Designing a minibinder for a TPM domain protein

The target is a TPM domain-containing protein from unclassified Ignavibacteria, possibly just one domain of it.

Target sequence: MNKKFLNGFLSDDELHQIALKIKEKEFLTAGEIVVSVKEKKPFFHKGKSVFEHAVSEFKKRGIKKTRDHTGILIFILLKEREFYILADSAINDKVAENTWELVKDKMEASFREKKFCEGIIDAVDEVGTILTEHFPRKSDDTNELSDEVNIS

Starting binder, 89 residues: MNLSDEELEKIIEKLMELFKKKKKEGKKVTKKEQKIVDLLMKLVAAPSFPVIRGRWPDEDEDEDEVEYDVDDALASLPFLLKMLKERRQ

Predicted structure:
Amino acid sequence: MNKKFLNGFLSDDELHQIALKIKEKEFLTAGEIVVSVKEKKPFFHKGKSVFEHAVSEFKKRGIKKTRDHTGILIFILLKEREFYILADSAINDKVAENTWELVKDKMEASFREKKFCEGIIDAVDEVGTILTEHFPRKSDDTNELSDEVNIS
Amino acid sequence: MNLSDEELEKIIEKLMELFKKKKKEGKKVTKKEQKIVDLLMKLVAAPSFPVIRGRWPDEDEDEDEVEYDVDDALASLPFLLKMLKERRQ
């Protein structure tokens, strides 16, 4: 990722704030939240869509987990100005039908106003609350937190 | 909401024909066409995981006249067919 390009959207302080919000929410839940911010679609995978890359990353992260598979991926491509929200079906079974559409609509509204940090933090806060309500962390859980914003 | 896998395949194949023609003519994917692709993503993925796509405009874009990249949309359709075939036992 070109650091100067990224900082046109998210400062280093803002990236840190997003990471802290993820840690805060993951502390309260057995589930995981991953935010992946990419400059653009990887060039060496010509013929693959943005959607295919998002699905690939989601499946790859699910394979590496040693916990109940209750993860959410927010996958953002800055040059394409697209994002995807992908969630494990166990989470989806616990929420209203339009839950993810509402998260998407709020993110779109914030990103339209160039409020990228606020939009990501609000999304993490909302999905984290859902995870906490339905998959709370037990006091004896030994959970390795995947709490950093993934940049590549 | 009762579209069979065969019906989904036919819709995807028709969109592939349409987008190949648009690519030859240098045309873009419309907002309505992209919404159909986004719906197909949801329907094909749904047995395994919910997925939802969002987008935001460039500073200069008129939101009502947003047009979408034909190459990316066209690339997504074979992937959707692959996912659809893989979910059958």

The site centres on a target strand, Arg81 to Asp88, flanked by helices carrying Phe51 on one side and Trp100 and Phe111 on the other. The binder pairs a strand of its own with it, while its helices and an acidic loop touch the surrounding surface. Each variant mutates the best binder so far, the working design. All structures and binding effects here are computed predictions, not laboratory measurements.

1. With isoleucine in place of Gly54 and aspartate in place of Glu63, how well does the binder bind? Prediction: about as well as before. Ile54 keeps the backbone hydrogen bond to target Phe83 and adds packing against Phe83, Lys104 and Glu108. Asp63 preserves the salt bridge to target Arg112. The extra packing brings no net gain, and neither mutation is kept.

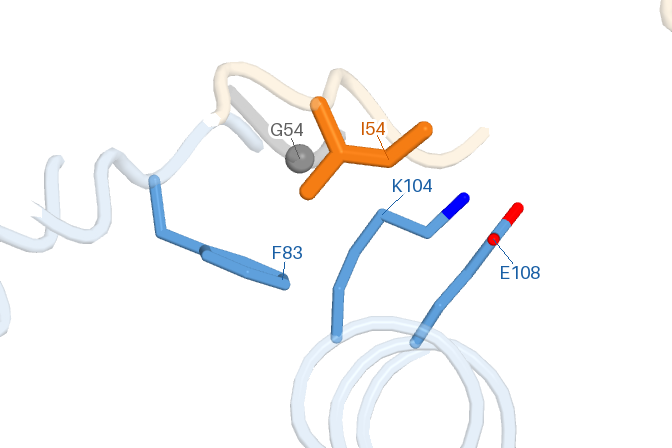
Isoleucine in place of Gly54 beside target Phe83, Lys104 and Glu108, with the old side chain gray, the new orange and target residues blue. Throughout, dashed lines are the polar contacts of just the one model drawn; some don't hold up in repeat predictions, and the text doesn't count them.

2. Do leucine in place of Lys42, proline in place of Arg53 and glutamine in place of Glu59 weaken or strengthen the grip? Prediction: they weaken it greatly and are dropped. The original residues form salt bridges with target Glu101, Glu82 and Lys114, respectively. The variant cannot be placed reliably, but losing those charges or distorting the strand with proline could be responsible.

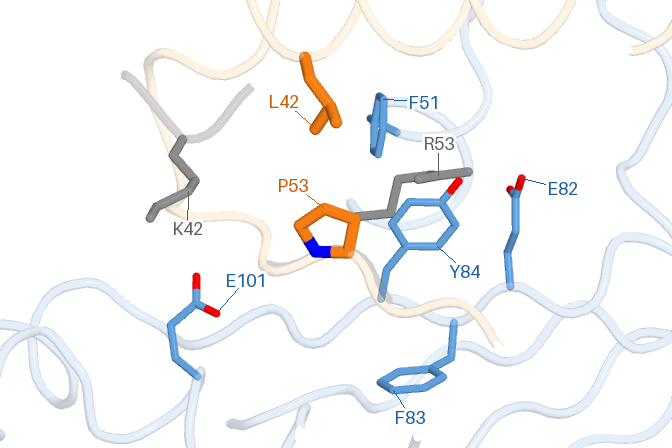
Proline in place of Arg53 and leucine in place of Lys42, with target Glu82, Tyr84 and Glu101.

3. Do glutamine in place of Glu63 and serine in place of Ala75 favour or disfavour binding? Prediction: they disfavour it, so the working design stands. Gln63 only grazes target Arg112, losing the salt bridge, while Ser75, on a helix, still meets target Ser49 but not Lys48. The two effects cannot be separated.

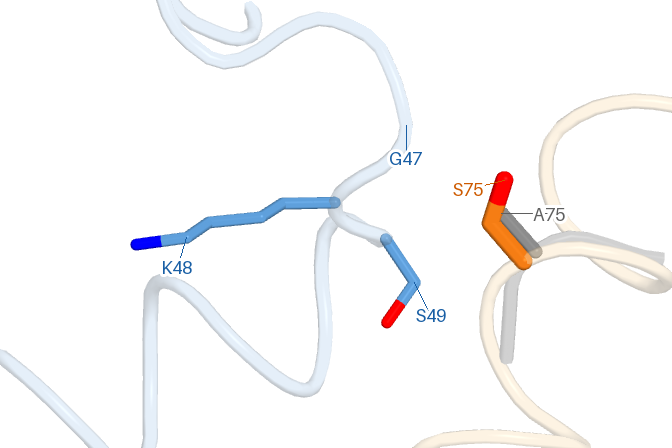
Serine in place of Ala75, with target Gly47, Lys48 and Ser49.

4. Do lysine in place of Met41, tyrosine in place of Arg55 and proline in place of Glu63 strengthen binding? Prediction: yes, and this becomes the working design. The binder's helical Lys41 still rests against target Phe51 and adds a hydrogen bond to Tyr84. Tyr55 packs against target Arg81, where arginine put two positive charges together. These gains may outweigh the salt bridge to target Arg112 that Pro63 gives up.

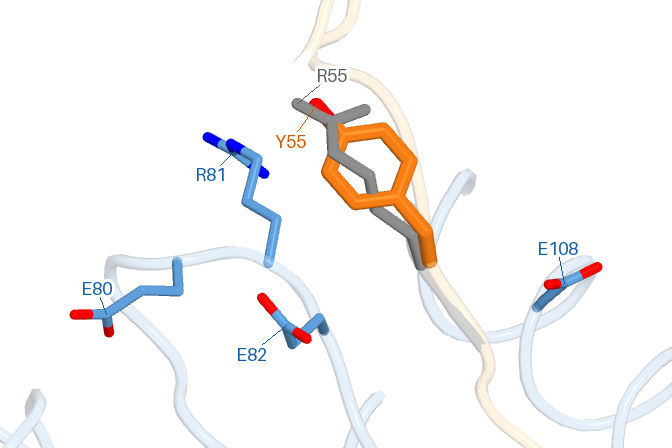
Tyrosine in place of Arg55, with target Arg81, Glu82 and Glu108.

5. Would a variant with leucine in place of each of Arg53, Asp72 and Phe79 be preferred? Prediction: no, the working design binds far better and stays. No trustworthy pose emerges. Leucine cannot reproduce the salt bridges from Arg53 to target Glu82 and from Asp72 to target Lys41, and it may cover target Phe51 less well than Phe79 does.

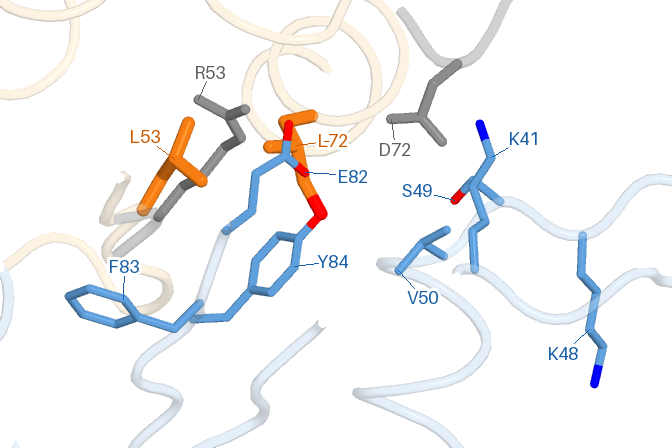
Leucine in place of Arg53 and Asp72, with target Lys41, Val50, Glu82 and Tyr84.

6. With valine in place of Ile52 and asparagine in place of Arg53, how well does the binder bind? Prediction: better than before, and both are carried forward. Val52 keeps its strand pairing and its contacts with target Trp100, Glu101 and Lys104, adding packing against Ile85. Asn53 trades the salt bridge with target Glu82 for a hydrogen bond. Neither mutation can claim the credit alone.

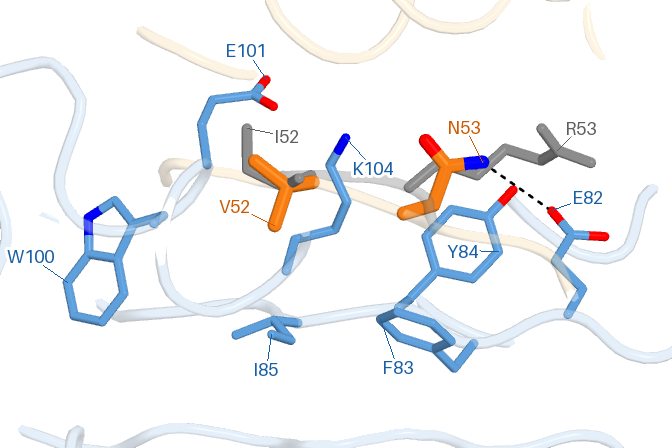
Valine in place of Ile52 and asparagine in place of Arg53, with target Glu82, Ile85 and Trp100.

7. Do tyrosine in place of Pro50, leucine in place of Val51 and glutamate in place of Trp56 weaken or strengthen the grip? Prediction: they weaken it sharply and are discarded. The binder shifts, and all three strand positions lose steady contact. Trp56 normally fills a largely hydrophobic pocket lined by target Ile76, Leu78, Phe83, Phe111 and Phe116, probably a poor home for a charged glutamate.

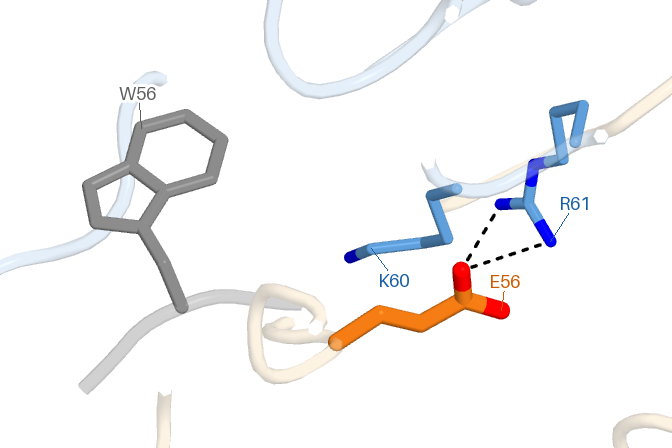
Glutamate in place of Trp56, with target Lys60 and Arg61 and the earlier binder overlaid on the variant's pose.

8. Do arginine in place of Lys42 and phenylalanine in place of Pro50 favour or disfavour binding? Prediction: neither, so the working design is unchanged. Arg42 maintains the salt bridge to target Glu101. Like proline, Phe50 bonds to the backbone of target Ala87 and lies against Asn92 and Trp100.

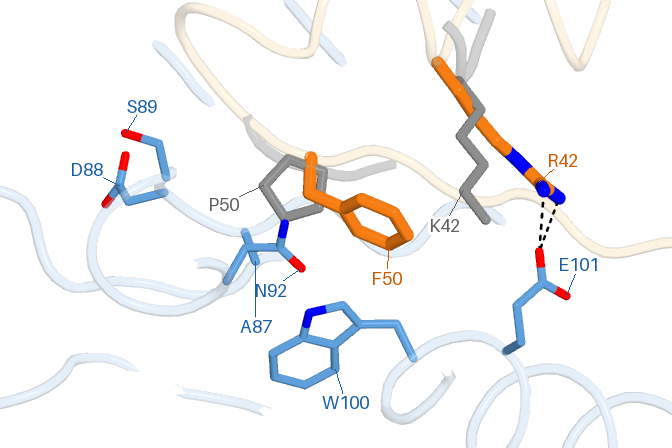
Phenylalanine in place of Pro50 and arginine in place of Lys42, with target Ala87, Asn92, Trp100 and Glu101.

9. Do glutamate in place of Ile36 and arginine in place of Asn53 strengthen binding? Prediction: no, binding weakens, and the variant is set aside. Arg53 regains its salt bridge to target Glu82, and position 36 has no lasting target contact either way. The contacts offer little explanation, though glutamate might unsettle the binder's own helix packing.

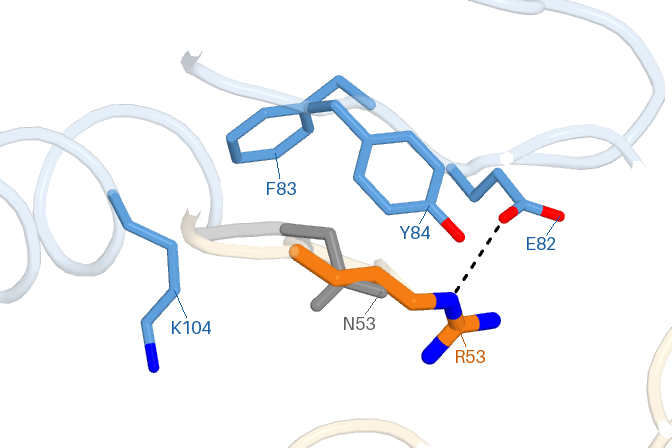
Arginine in place of Asn53, with target Glu82 and Tyr84.

10. Would lysine in place of Val51, aspartate in place of Asn53 and isoleucine in place of Pro57 be preferred? Prediction: no, the working design binds much better and is retained. Lys51 brings a charge into valine's spot among target Phe51, Tyr84 and Leu86. Asp53 replaces a hydrogen bond to target Glu82 with a like charge. Both are plausible costs, while Ile57 keeps proline's contact with target Arg112.

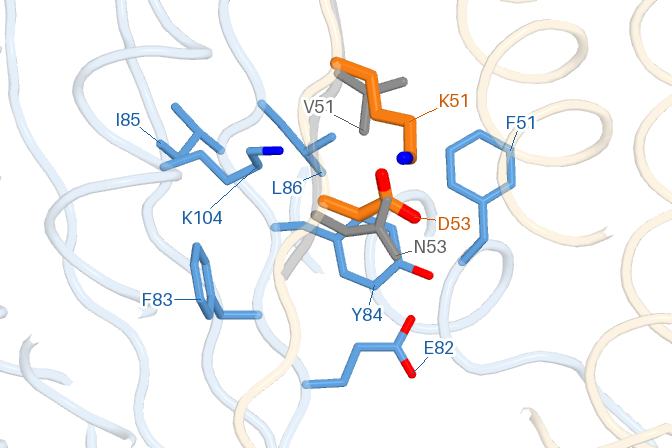
Lysine in place of Val51 and aspartate in place of Asn53, with target Phe51, Glu82, Tyr84 and Leu86.

11. With glutamate in place of Val52 and histidine in place of Asp58, how well does the binder bind? Prediction: about as well as before, and neither is adopted. Glu52 keeps the backbone bond to target Ile85 but sits near the like-charged Glu101. In the loop, His58 touches target Arg81 without the former salt bridge. The contacts do not explain this tolerance.

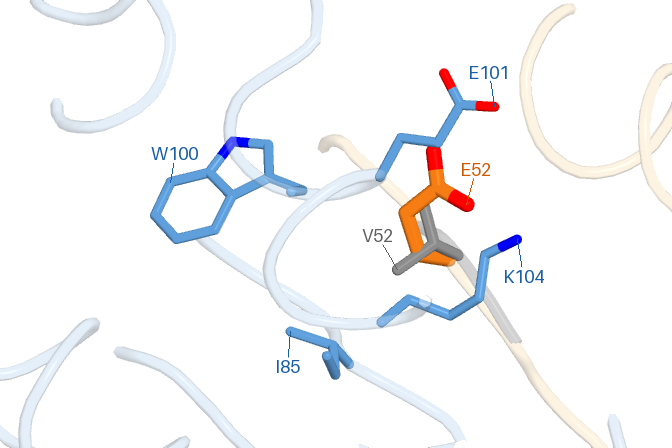
Glutamate in place of Val52, with target Ile85, Trp100, Glu101 and Lys104.

12. Do serine in place of Val52, methionine in place of Tyr55 and phenylalanine in place of Asp58 weaken or strengthen the grip? Prediction: they weaken it and are left behind. Ser52 hydrogen bonds to target Glu101 but stops packing against Ile85 and Trp100. Met55 keeps tyrosine's contacts, and Phe58 loses the salt bridge to target Arg81. Since variant 11 tolerates losing that bridge, the small serine is a likelier cause.

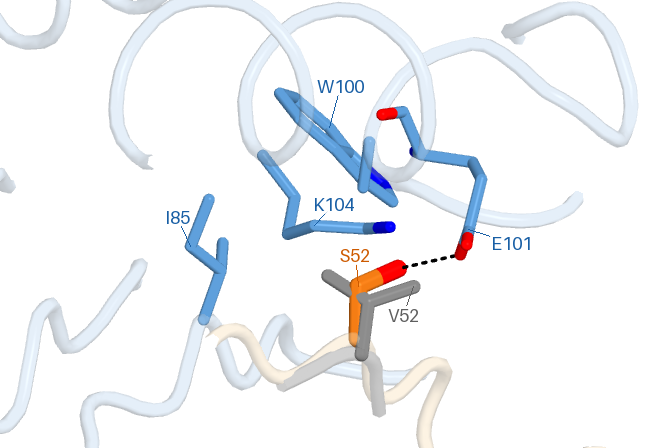
Serine in place of Val52, with target Ile85, Trp100, Glu101 and Lys104.

13. Do phenylalanine in place of Pro50, proline in place of Val51 and arginine in place of Asn53 favour or disfavour binding? Prediction: they favour it, and all three join the working design. Phe50 stays against target Trp100, Pro51 keeps only target Phe51 of valine's partners, and Arg53 restores the bridge to target Glu82. Binder Ser48 gains a backbone bond to target Ser89, so longer strand pairing may explain the benefit.

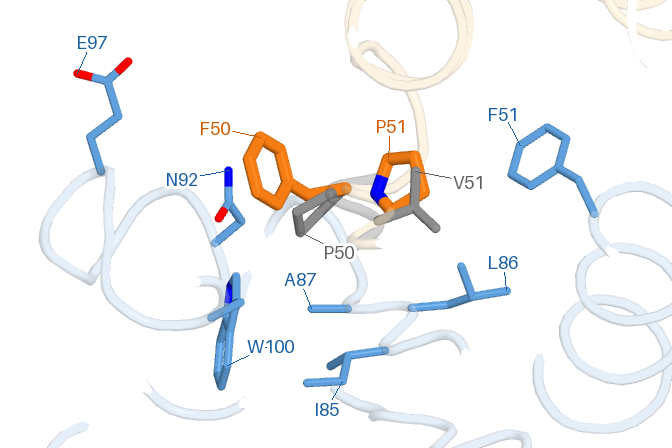
Phenylalanine in place of Pro50 and proline in place of Val51, with target Phe51, Ala87, Asn92 and Trp100.

14. Do isoleucine in place of the binder's Lys41, arginine in place of Lys42 and threonine in place of Trp56 strengthen binding? Prediction: no, binding gets weaker, and none is kept. Ile41 loses the hydrogen bond to target Tyr84, and Arg42 the bridge to target Glu101. Thr56 retains strand pairing but packs against only target Phe111 and Arg112, probably leaving the pocket underfilled.

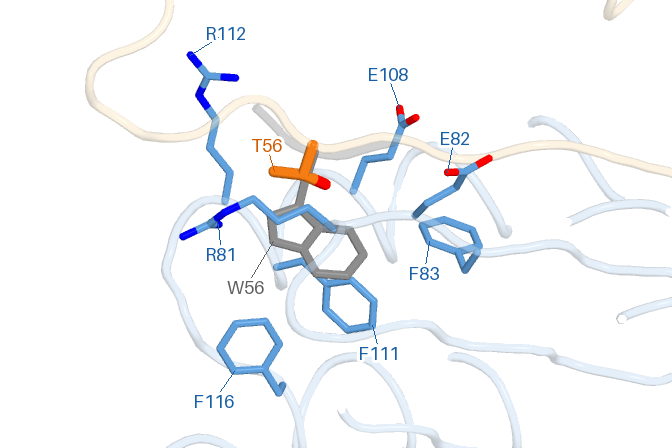
Threonine in place of Trp56, with target Phe83, Phe111, Arg112 and Phe116.

15. Would proline in place of Val52, arginine in place of Pro63 and asparagine in place of Asp72 be preferred? Prediction: no, the working design binds far better and stays. Pro52 keeps valine's contacts, though it may strain the strand, and Arg63 leaves target Arg112. Asn72 hydrogen bonds to target Glu82 but gives up target Lys41, Ser49 and Val50, possibly unmooring its helix.

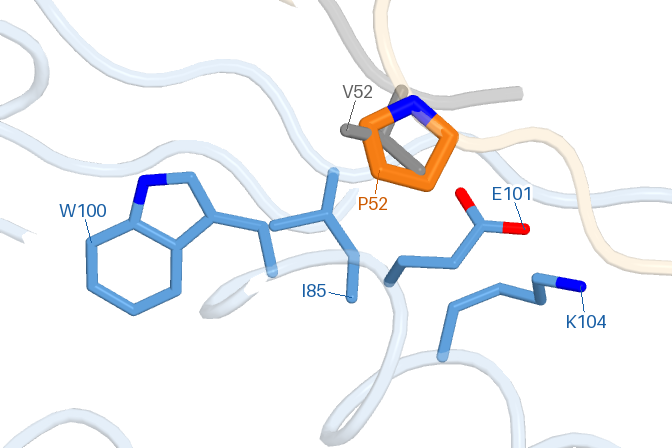
Proline in place of Val52, with target Ile85, Trp100, Glu101 and Lys104.

The best design overall is variant 13, with a confidently modelled interface and predicted binding far better than the start. It differs from the starting binder at Lys41, Phe50, Pro51, Val52, Tyr55 and Pro63.

Final sequence: MNLSDEELEKIIEKLMELFKKKKKEGKKVTKKEQKIVDLLKKLVAAPSFFPVRGYWPDEDEDPDEVEYDVDDALASLPFLLKMLKERRQ

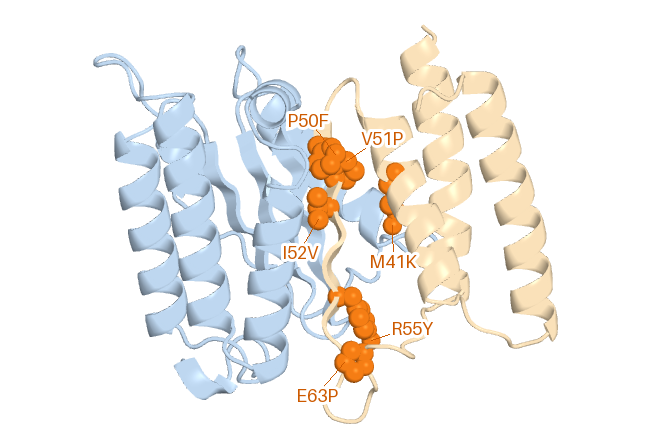
The final complex, with the target pale blue, the binder pale orange and side chains that differ from the start as orange spheres.

So what does this target want? Because the mutations come in groups, single-position lessons are inferences. The predictions favour a binder strand paired along the target from Arg81 to Ser89, with a large aromatic at 56 filling the pocket by target Phe83 and Phe111. They accept proline or phenylalanine at binder position 50, and favour a compact nonpolar residue at 51, enough bulk at 52 to reach target Trp100, arginine or asparagine at 53 facing target Glu82, and tyrosine at 55 beside target Arg81.

On the binder's helices, the favoured designs keep Lys41 and Phe79 against target Phe51, and an aspartate at 72 to hold target Lys41 and Val50. The predictions argue against a charge at binder position 51, serine or proline at 52, aspartate, leucine or proline at 53, a small or acidic residue at 56, and removing the charge at 72.